# Designing a minibinder for bacterial Ala-tRNA(Pro) hydrolase

Target sequence: MDKQQVVFDTLKQLNIPYEAVNHPAVYTIDEMDALHLPHGESVVKNLFLRDFKGRRHFLVVLRQDKTADLKALRDKLGCTPLSFASQERLMQYLGLTKGSVTPFGVLNDTGHTVEVVFDSDLEGSACIGVHPNENTATVFLSYDNLVRVITCCGNPVRTVEL

Starting binder sequence: SMTPEELVLFLQLVKDAAKDAKDGNDYQYMVVQSMEFSGGKFSKEERKMLTKEFLKEYRAKKAAQ

Co-folded model of the target and the binder:
């Protein structure tokens, strides 16, 4: 099954409206910006983090132009210090490779253990851009519908002020 | 520019990456993620240079084990 097609099939099954744009592979924010995509300002950052013990994993979603205070985030999540998760953890828990980190990776999380954390600035947004599990496309959909996909997968989801 | 506190966090993320990385490519990925997280406080040339230096140190430590 094509990694992208699983995402599109899920969205169609849930009757979720979306727009998708194909593009060359991108690995950095600067490369994404250079594409000048329609709605490109709506493309978000996705951080795949782990706690100190490596027991809990978090997918943190925030605006492209923001940074997160990992110490403050740790306190809000009630966990031990946060670090970036390895590519091995990215594949193990979300079935994703570098450059393709996205909330749609929850479709590959068989244990449904990855905790999705949205920045509250995104709440209610009509348009959020994320990869459909591959970095050669970008999907645009509402915040509410993106949360709906995650909730349907059974992964924990919450919104935190970052 | 980074505050002293931001620099300490960044260096801790790099240290944590060395513990968790499977190999040099994996380590490089996590170092790049740590720099991207800094919100563009590094130029492209600084990111390339620093990543190369950290990777060299990582590989040297692994070779000594």
């Amino acid at each position: 099954m094509d990694k992208q097609q699983v995402v599109f099939d899920t969205l169609k099954q849930l009757n979720i409206p979306y727009e998708a744009v194909n593009h060359p592979a991108v690995y950095t924010i600067d490369e994404m910006d250079a594409l000048h995509l329609p709605h490109g300002e709506s493309v978000v950052k996705n951080l795949f983090l782990r706690d100190f013990k490596g027991r809990r994993h978090f997918l943190v979603v925030l605006r492209q132009d923001k940074t997160a205070d990992l110490k403050a985030l740790r306190d809000k999540l009630g966990c031990t210090p946060l670090s970036f998760a390895s590519q091995e953890r990215l594949m193990q828990y979300l079935g994703l490779t570098k450059g393709s980190v996205t909330p749609f990776g929850v479709l590959n999380d068989t244990g449904h253990t990855v905790e999705v954390v949205f920045d509250s600035d995104l709440e209610g947004s009509a348009c959020i851009g994320v990869h459909p599990n591959e970095n050669t496309a970008t999907v645009f959909l509402s915040y509410d519908n993106l949360v709906r996909v995650i909730t349907c997968c059974g992964n924990p989801v919450r919104t935190v002020e970052l | 520019s980074m505050t002293p506190e931001e620099l300490v966090l960044f260096l801790q993320l790099v240290k944590d990456a060395a513990k968790d990385a499977k190999d040099g490519n994996d380590y490089q990925y996590m170092v790049v993620q740590s720099m991207e997280f800094s919100g563009g406080k590094f130029s492209k040339e600084e990111r390339k240079m620093l990543t190369k230096e950290f990777l060299k140190e990582y590989r040297a430590k692994k070779a000594a084990q």

All structures and binding outcomes here are computational predictions, not laboratory measurements.

## Around target residues 84–89

Step 1. Variant M30→G has lower predicted affinity than the starting design, which remains the baseline. M30, in binder helix 2, rests against target A85 and S86, whereas the glycine variant cannot be placed reliably on the target. Glycine removes the side chain and tends to destabilize helices, and either effect could contribute.

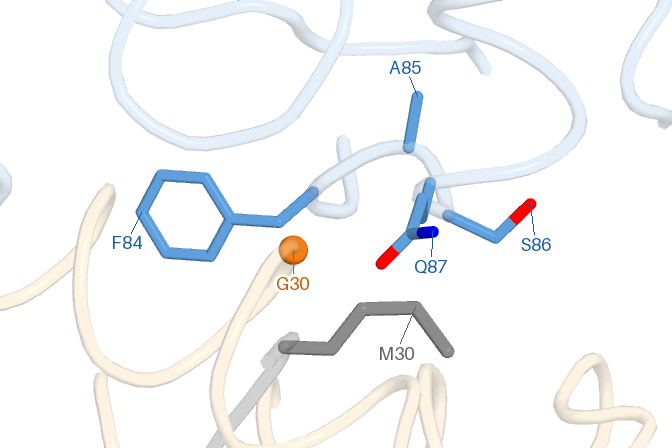
M30→G beside target F84, A85, S86 and Q87, with the old side chain in gray, the new one in orange and target residues in blue. Only one of the repeated predictions is pictured each time, with dashes for its possible hydrogen bonds; the text counts only contacts that most of the models share.

Step 2. M30→Q with E36→D is predicted to weaken binding, and both are discarded. Glutamine puts a polar amide where methionine meets target A85 and S86, while aspartate shortens a helix 2 side chain that only grazes target T28 and I29. No convincing complex emerges. Lost nonpolar packing would fit both trials of position 30, although E36→D may share the responsibility.

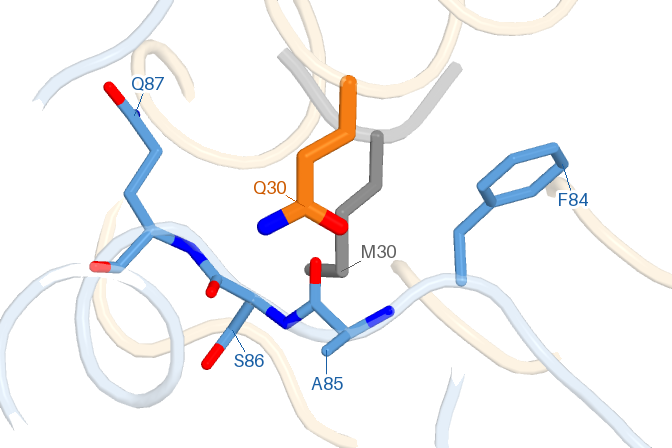
M30→Q, overlaid on the baseline pose, near target F84, A85, S86 and Q87.

Step 3. With D20→Q and M30→S, modelled binding drops. In the baseline, D20 of binder helix 1 forms salt bridges with target R50 and R89 and a hydrogen bond with target S86. Glutamine lacks the charge for those bridges, and serine lacks methionine's nonpolar reach. The variant has no well-defined binding position and is set aside.

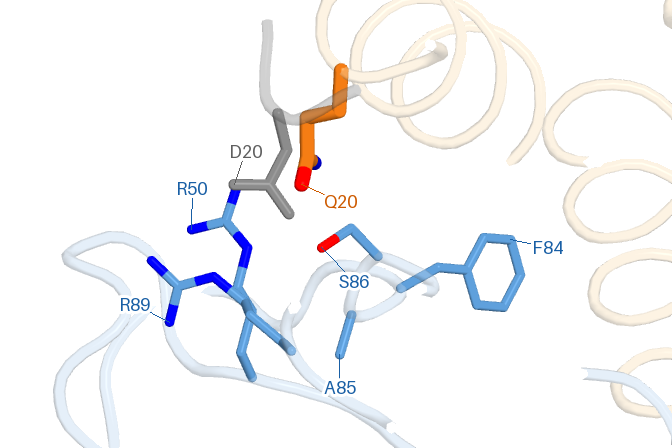
D20→Q among target R50, S86 and R89.

Step 4. The binder is changed by Y29→P, and the predicted result is impaired binding, so tyrosine stays. Y29 lies in helix 2 against target Q87 and K98. Proline gives up the aromatic ring and has no backbone NH to donate, so it may distort the helix. Its own contacts cannot be assigned with confidence.

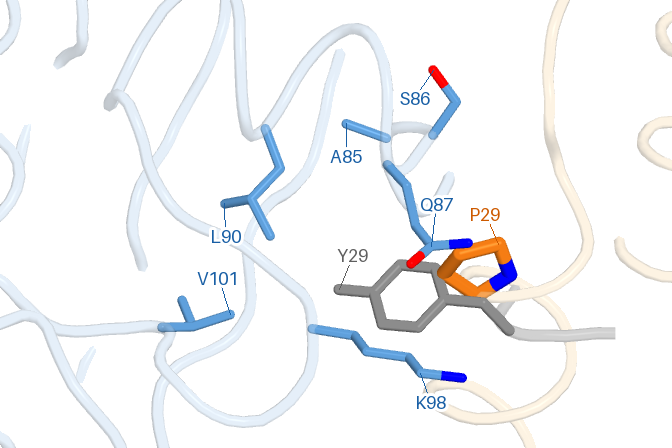
Y29→P, superimposed on the baseline pose, near target Q87, L90, K98 and V101.

Step 5. Consider D20→N with R47→L, a pair expected to worsen binding. Binder D20 pairs with target R50 and R89, and R47 in binder helix 3 pairs with target D30. Neutralizing both sites plausibly explains why no dependable complex is found, though their shares cannot be separated. The baseline stands.

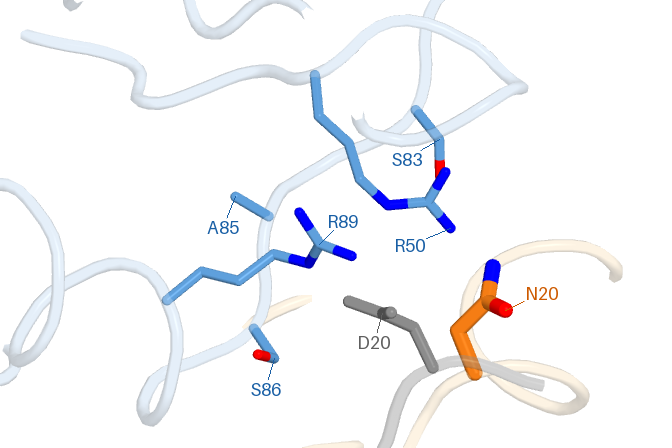
D20→N with target R50, S83, S86 and R89.

Step 6. The variant carrying N25→L and D26→Q has lower computed affinity and is dropped. Early in binder helix 2, N25 brushes target Q87, while D26 hydrogen-bonds to that residue's backbone. A longer side chain at 26 might disturb this bond, and leucine may suit the polar surroundings poorly, but the variant's placement is too uncertain to tell.

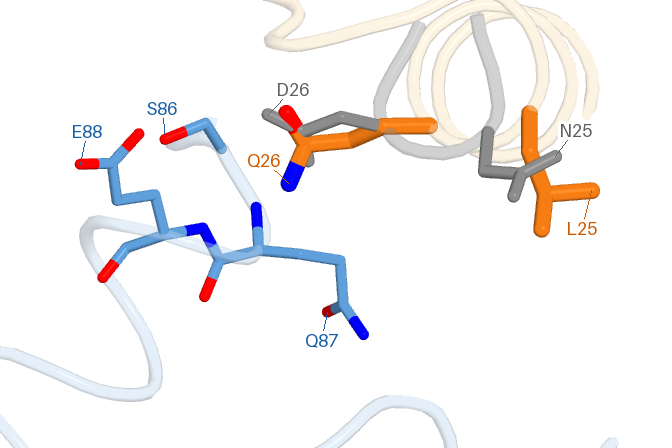
N25→L and D26→Q beside target S86, Q87 and E88.

Step 7. K22→S with D26→N has little predicted effect on binding and is not carried forward. Binder N26 preserves the bond to the target Q87 backbone and adds one to target E88. In the binder's loop, S22 also hydrogen-bonds to E88, which K22 hardly reaches. Other contacts are traded, including the loss of binder D16's bond to target S83. Position 26 appears able to do its job without a charge.

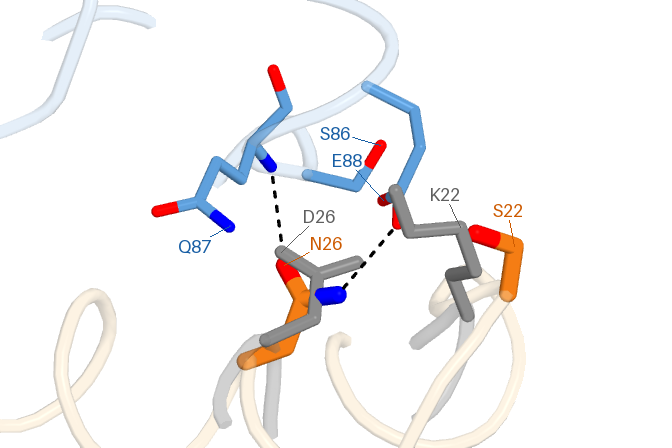
K22→S and D26→N near target S86, Q87 and E88.

Step 8. With D20→E and N25→D, modelled binding rises, and this variant becomes the baseline. Binder E20 keeps the salt bridges to target R50 and R89 and the hydrogen bond to target S86, and now also packs against S86 and bonds to its backbone. Binder D25 gains a backbone hydrogen bond with target Q87. Nearby, binder D26 settles against target S86, and binder M30 against target F84. The whole patch seems to fit more closely, but neither replacement can be credited alone.

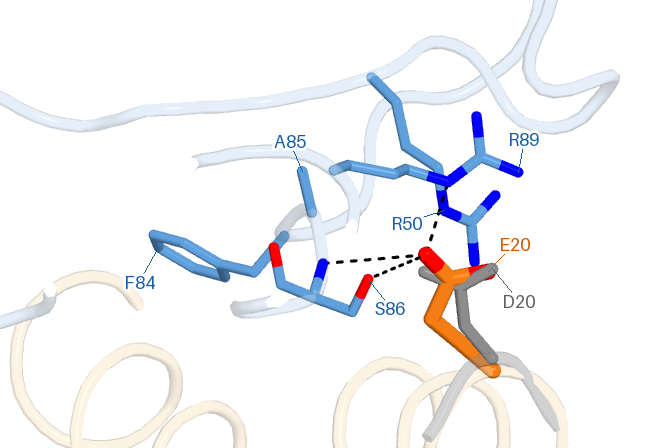
D20→E among target R50, F84, S86 and R89.

Step 9. The binder receives E20→Q and Y29→L, and predicted binding is severely impaired. Glutamine has nearly the shape of glutamate but cannot form its salt bridges with target R50 and R89. Leucine replaces the ring lying against target Q87 and K98. No reliable arrangement results, and the pair is rejected. As in steps 3 and 5, the missing charge is a likely cause.

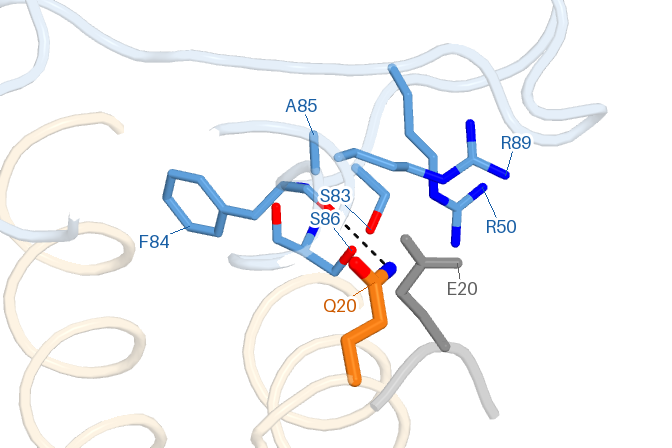
E20→Q beside target R50, S83, S86 and R89.

Step 10. Consider E20→N with D26→L, which is expected to make binding much worse. Position 20 again loses its charge, and leucine's side chain cannot reproduce the hydrogen bond from binder D26 to the target Q87 backbone. Removing these neighboring polar anchors may be why the variant finds no clear seat on the target. Neither replacement is kept.

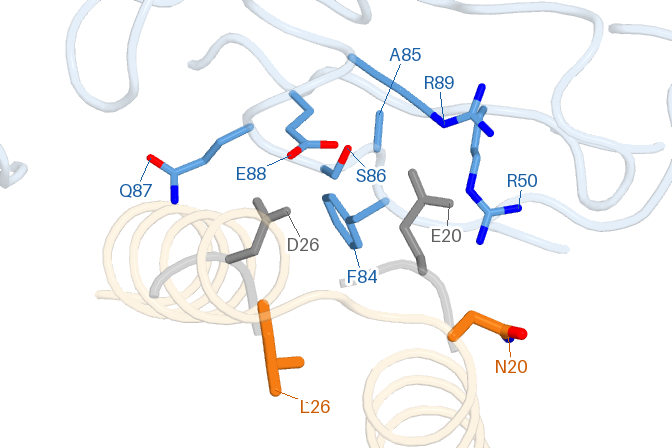
E20→N and D26→L, overlaid on the baseline pose, with target R50, S86, Q87 and R89.

Step 11. The variant with E20→D and Y29→Q has predicted affinity similar to the baseline, which is retained. Binder D20 here makes the same contacts as E20, including those with target S86. Binder Q29 exchanges tyrosine's packing against target Q87 and K98 for a hydrogen bond to Q87. This suggests that charge matters more than length at position 20, and that position 29 need not be aromatic.

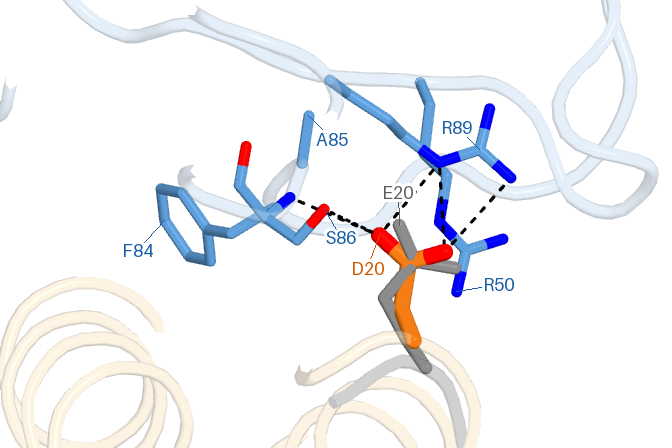
E20→D among target R50, A85, S86 and R89.

## The patch at target L47, A68 and F84

Step 12. F37→A is predicted to improve binding greatly and enters the baseline. In binder helix 2, F37 contacts target L47, A68, L70 and F84. Alanine still touches L47 and F84, and its backbone now hydrogen-bonds to the backbone of target A68. Binder E36 gains a bond to the target I29 backbone, and binder D26 a further bond to target Q87, although the salt bridge from binder K44 to target D30 is lost.

A large hydrophobic residue looks well matched to such a nonpolar patch. The likely lesson of this single replacement is that the ring holds the helix away, whereas a methyl group lets the two backbones meet.

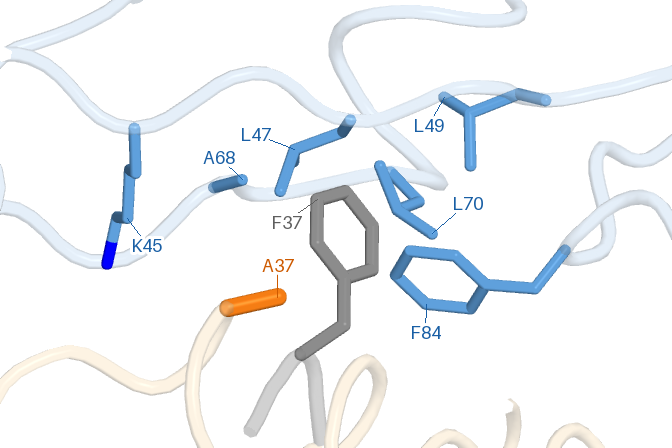
F37→A with target L47, A68, L70 and F84.

## Target K98, T67 and the arginine pair

Step 13. With Y29→E and S38→F, both in helix 2, modelled binding rises, and the pair joins the baseline. Binder E29 gives up tyrosine's contact with target Q87 but stays against target K98. Their opposite charges may help, although no salt bridge is predicted. Binder F38 retains serine's backbone hydrogen bond with target T67 and adds packing against it. Either replacement, or both, could supply the gain.

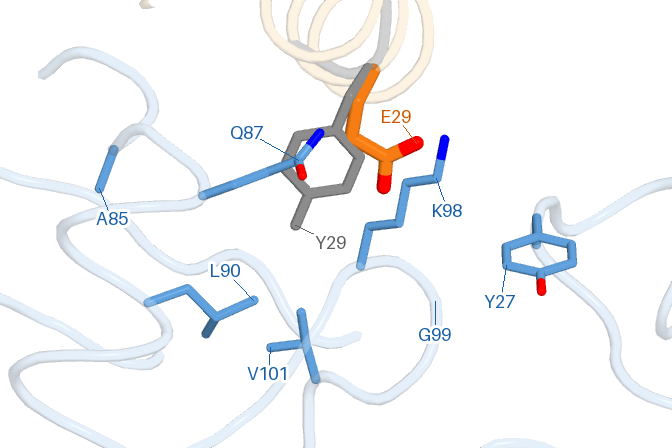
Y29→E near target Y27, Q87, K98 and G99.

Step 14. The binder is altered by E29→L and Q33→I, and a large predicted loss of binding follows. Binder L29 lies against target Y27 and K98, while position 33, also in helix 2, leaves target F84 for K98. The binder shifts as a whole: its L9 picks up target L70 and S83, but its L13, D16 and E20 lose their packing against target L70, S83 and R50, respectively. The new hydrophobic pair may draw it into a poorer arrangement. The baseline is unchanged.

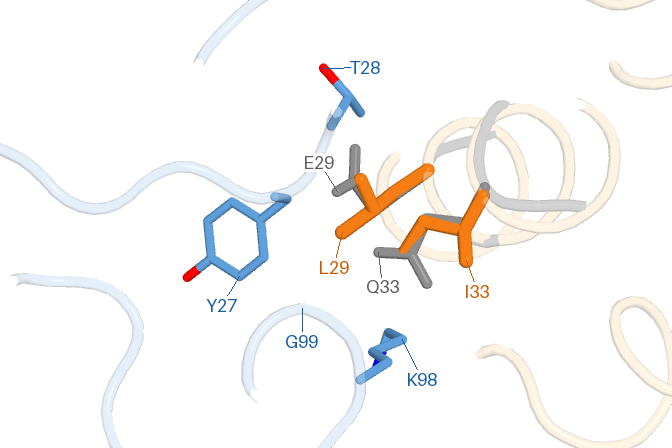
E29→L and Q33→I near target Y27, T28, K98 and G99, with the baseline binder superimposed on the new pose.

Step 15. Consider E20→H with D26→L, for which computed binding falls sharply. Histidine is mostly neutral and a poor substitute for a carboxylate facing target R50 and R89. Leucine again removes the group that bonds to the target Q87 backbone. No trustworthy complex is obtained, as in step 10, and both replacements are discarded.

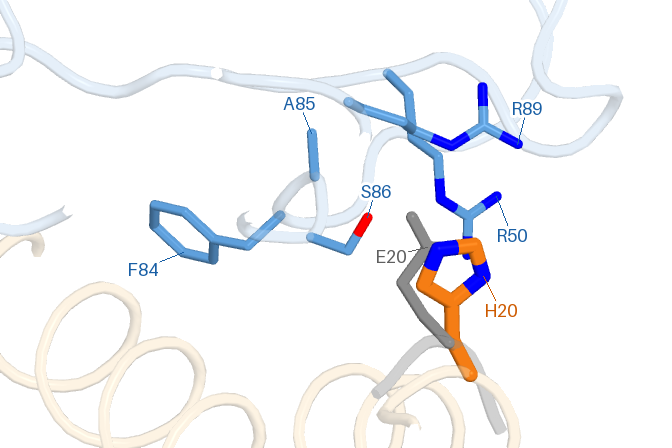
E20→H, overlaid on the baseline pose, among target R50, S86 and R89.

Step 16. The variant with D16→N and E29→L has about the same predicted affinity, so the baseline stays. In binder helix 1, N16 still rests against target S83 but lacks aspartate's hydrogen bond. Binder L29 maintains contact with target K98, and binder V32 gains contact with target T28. Leucine's apparent tolerance here suggests that the loss in step 14 comes from Q33→I or from the combination.

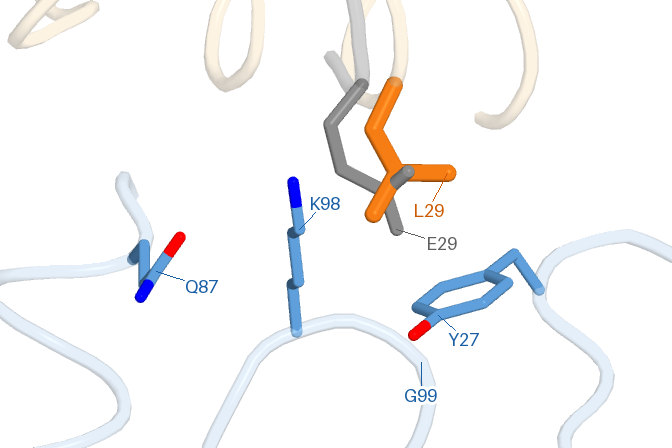
E29→L beside target Y27, Q87, K98 and G99.

## The whole interface

The best design is that of step 13. It carries D20→E, N25→D, Y29→E, F37→A and S38→F, and is predicted to bind far better than the start, with a confidently modelled interface.

Final binder sequence: SMTPEELVLFLQLVKDAAKEAKDGDDYQEMVVQSMEAFGGKFSKEERKMLTKEFLKEYRAKKAAQ

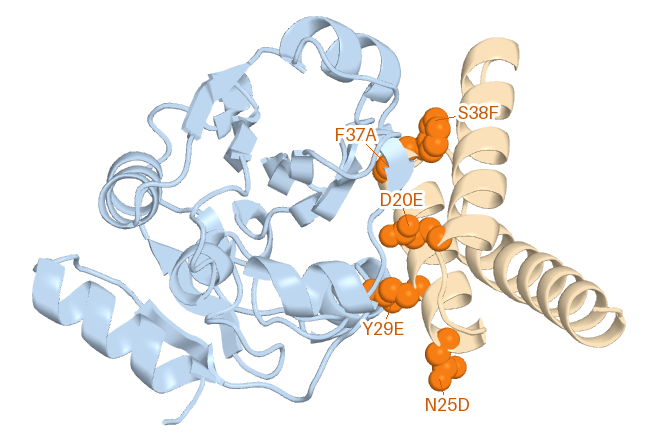
The final complex, with the target in pale blue, the binder in pale orange and side chains that differ from the start as orange spheres.

The predictions favor an acidic residue at binder position 20, facing target R50, R89 and S86, and small alanine at 37, where the backbone meets target A68. They also favor a short hydrogen-bonding side chain at 26 for the target Q87 backbone, and methionine at 30 against target F84 and S86. Binder D25 and F38 are reasonable to keep, though each is supported only as part of a pair. Position 29 appears permissive, accommodating tyrosine, glutamate, glutamine or leucine in suitable backgrounds.

Around these positions, binder L13, Q33 and S34 cover target F84, binder D16 meets target S83, and binder E36 bonds to the target I29 backbone. Salt bridges join binder E5 to target K71 and binder R47 to target D30. None of these supporting residues is tested alone.

The predictions disfavor a neutral residue at binder position 20, a bulky ring at 37, and helix-breaking proline at 29 or glycine at 30. On the weaker evidence of paired replacements, they also argue against leucine or glutamine at 26, polar residues at 30 and isoleucine at 33.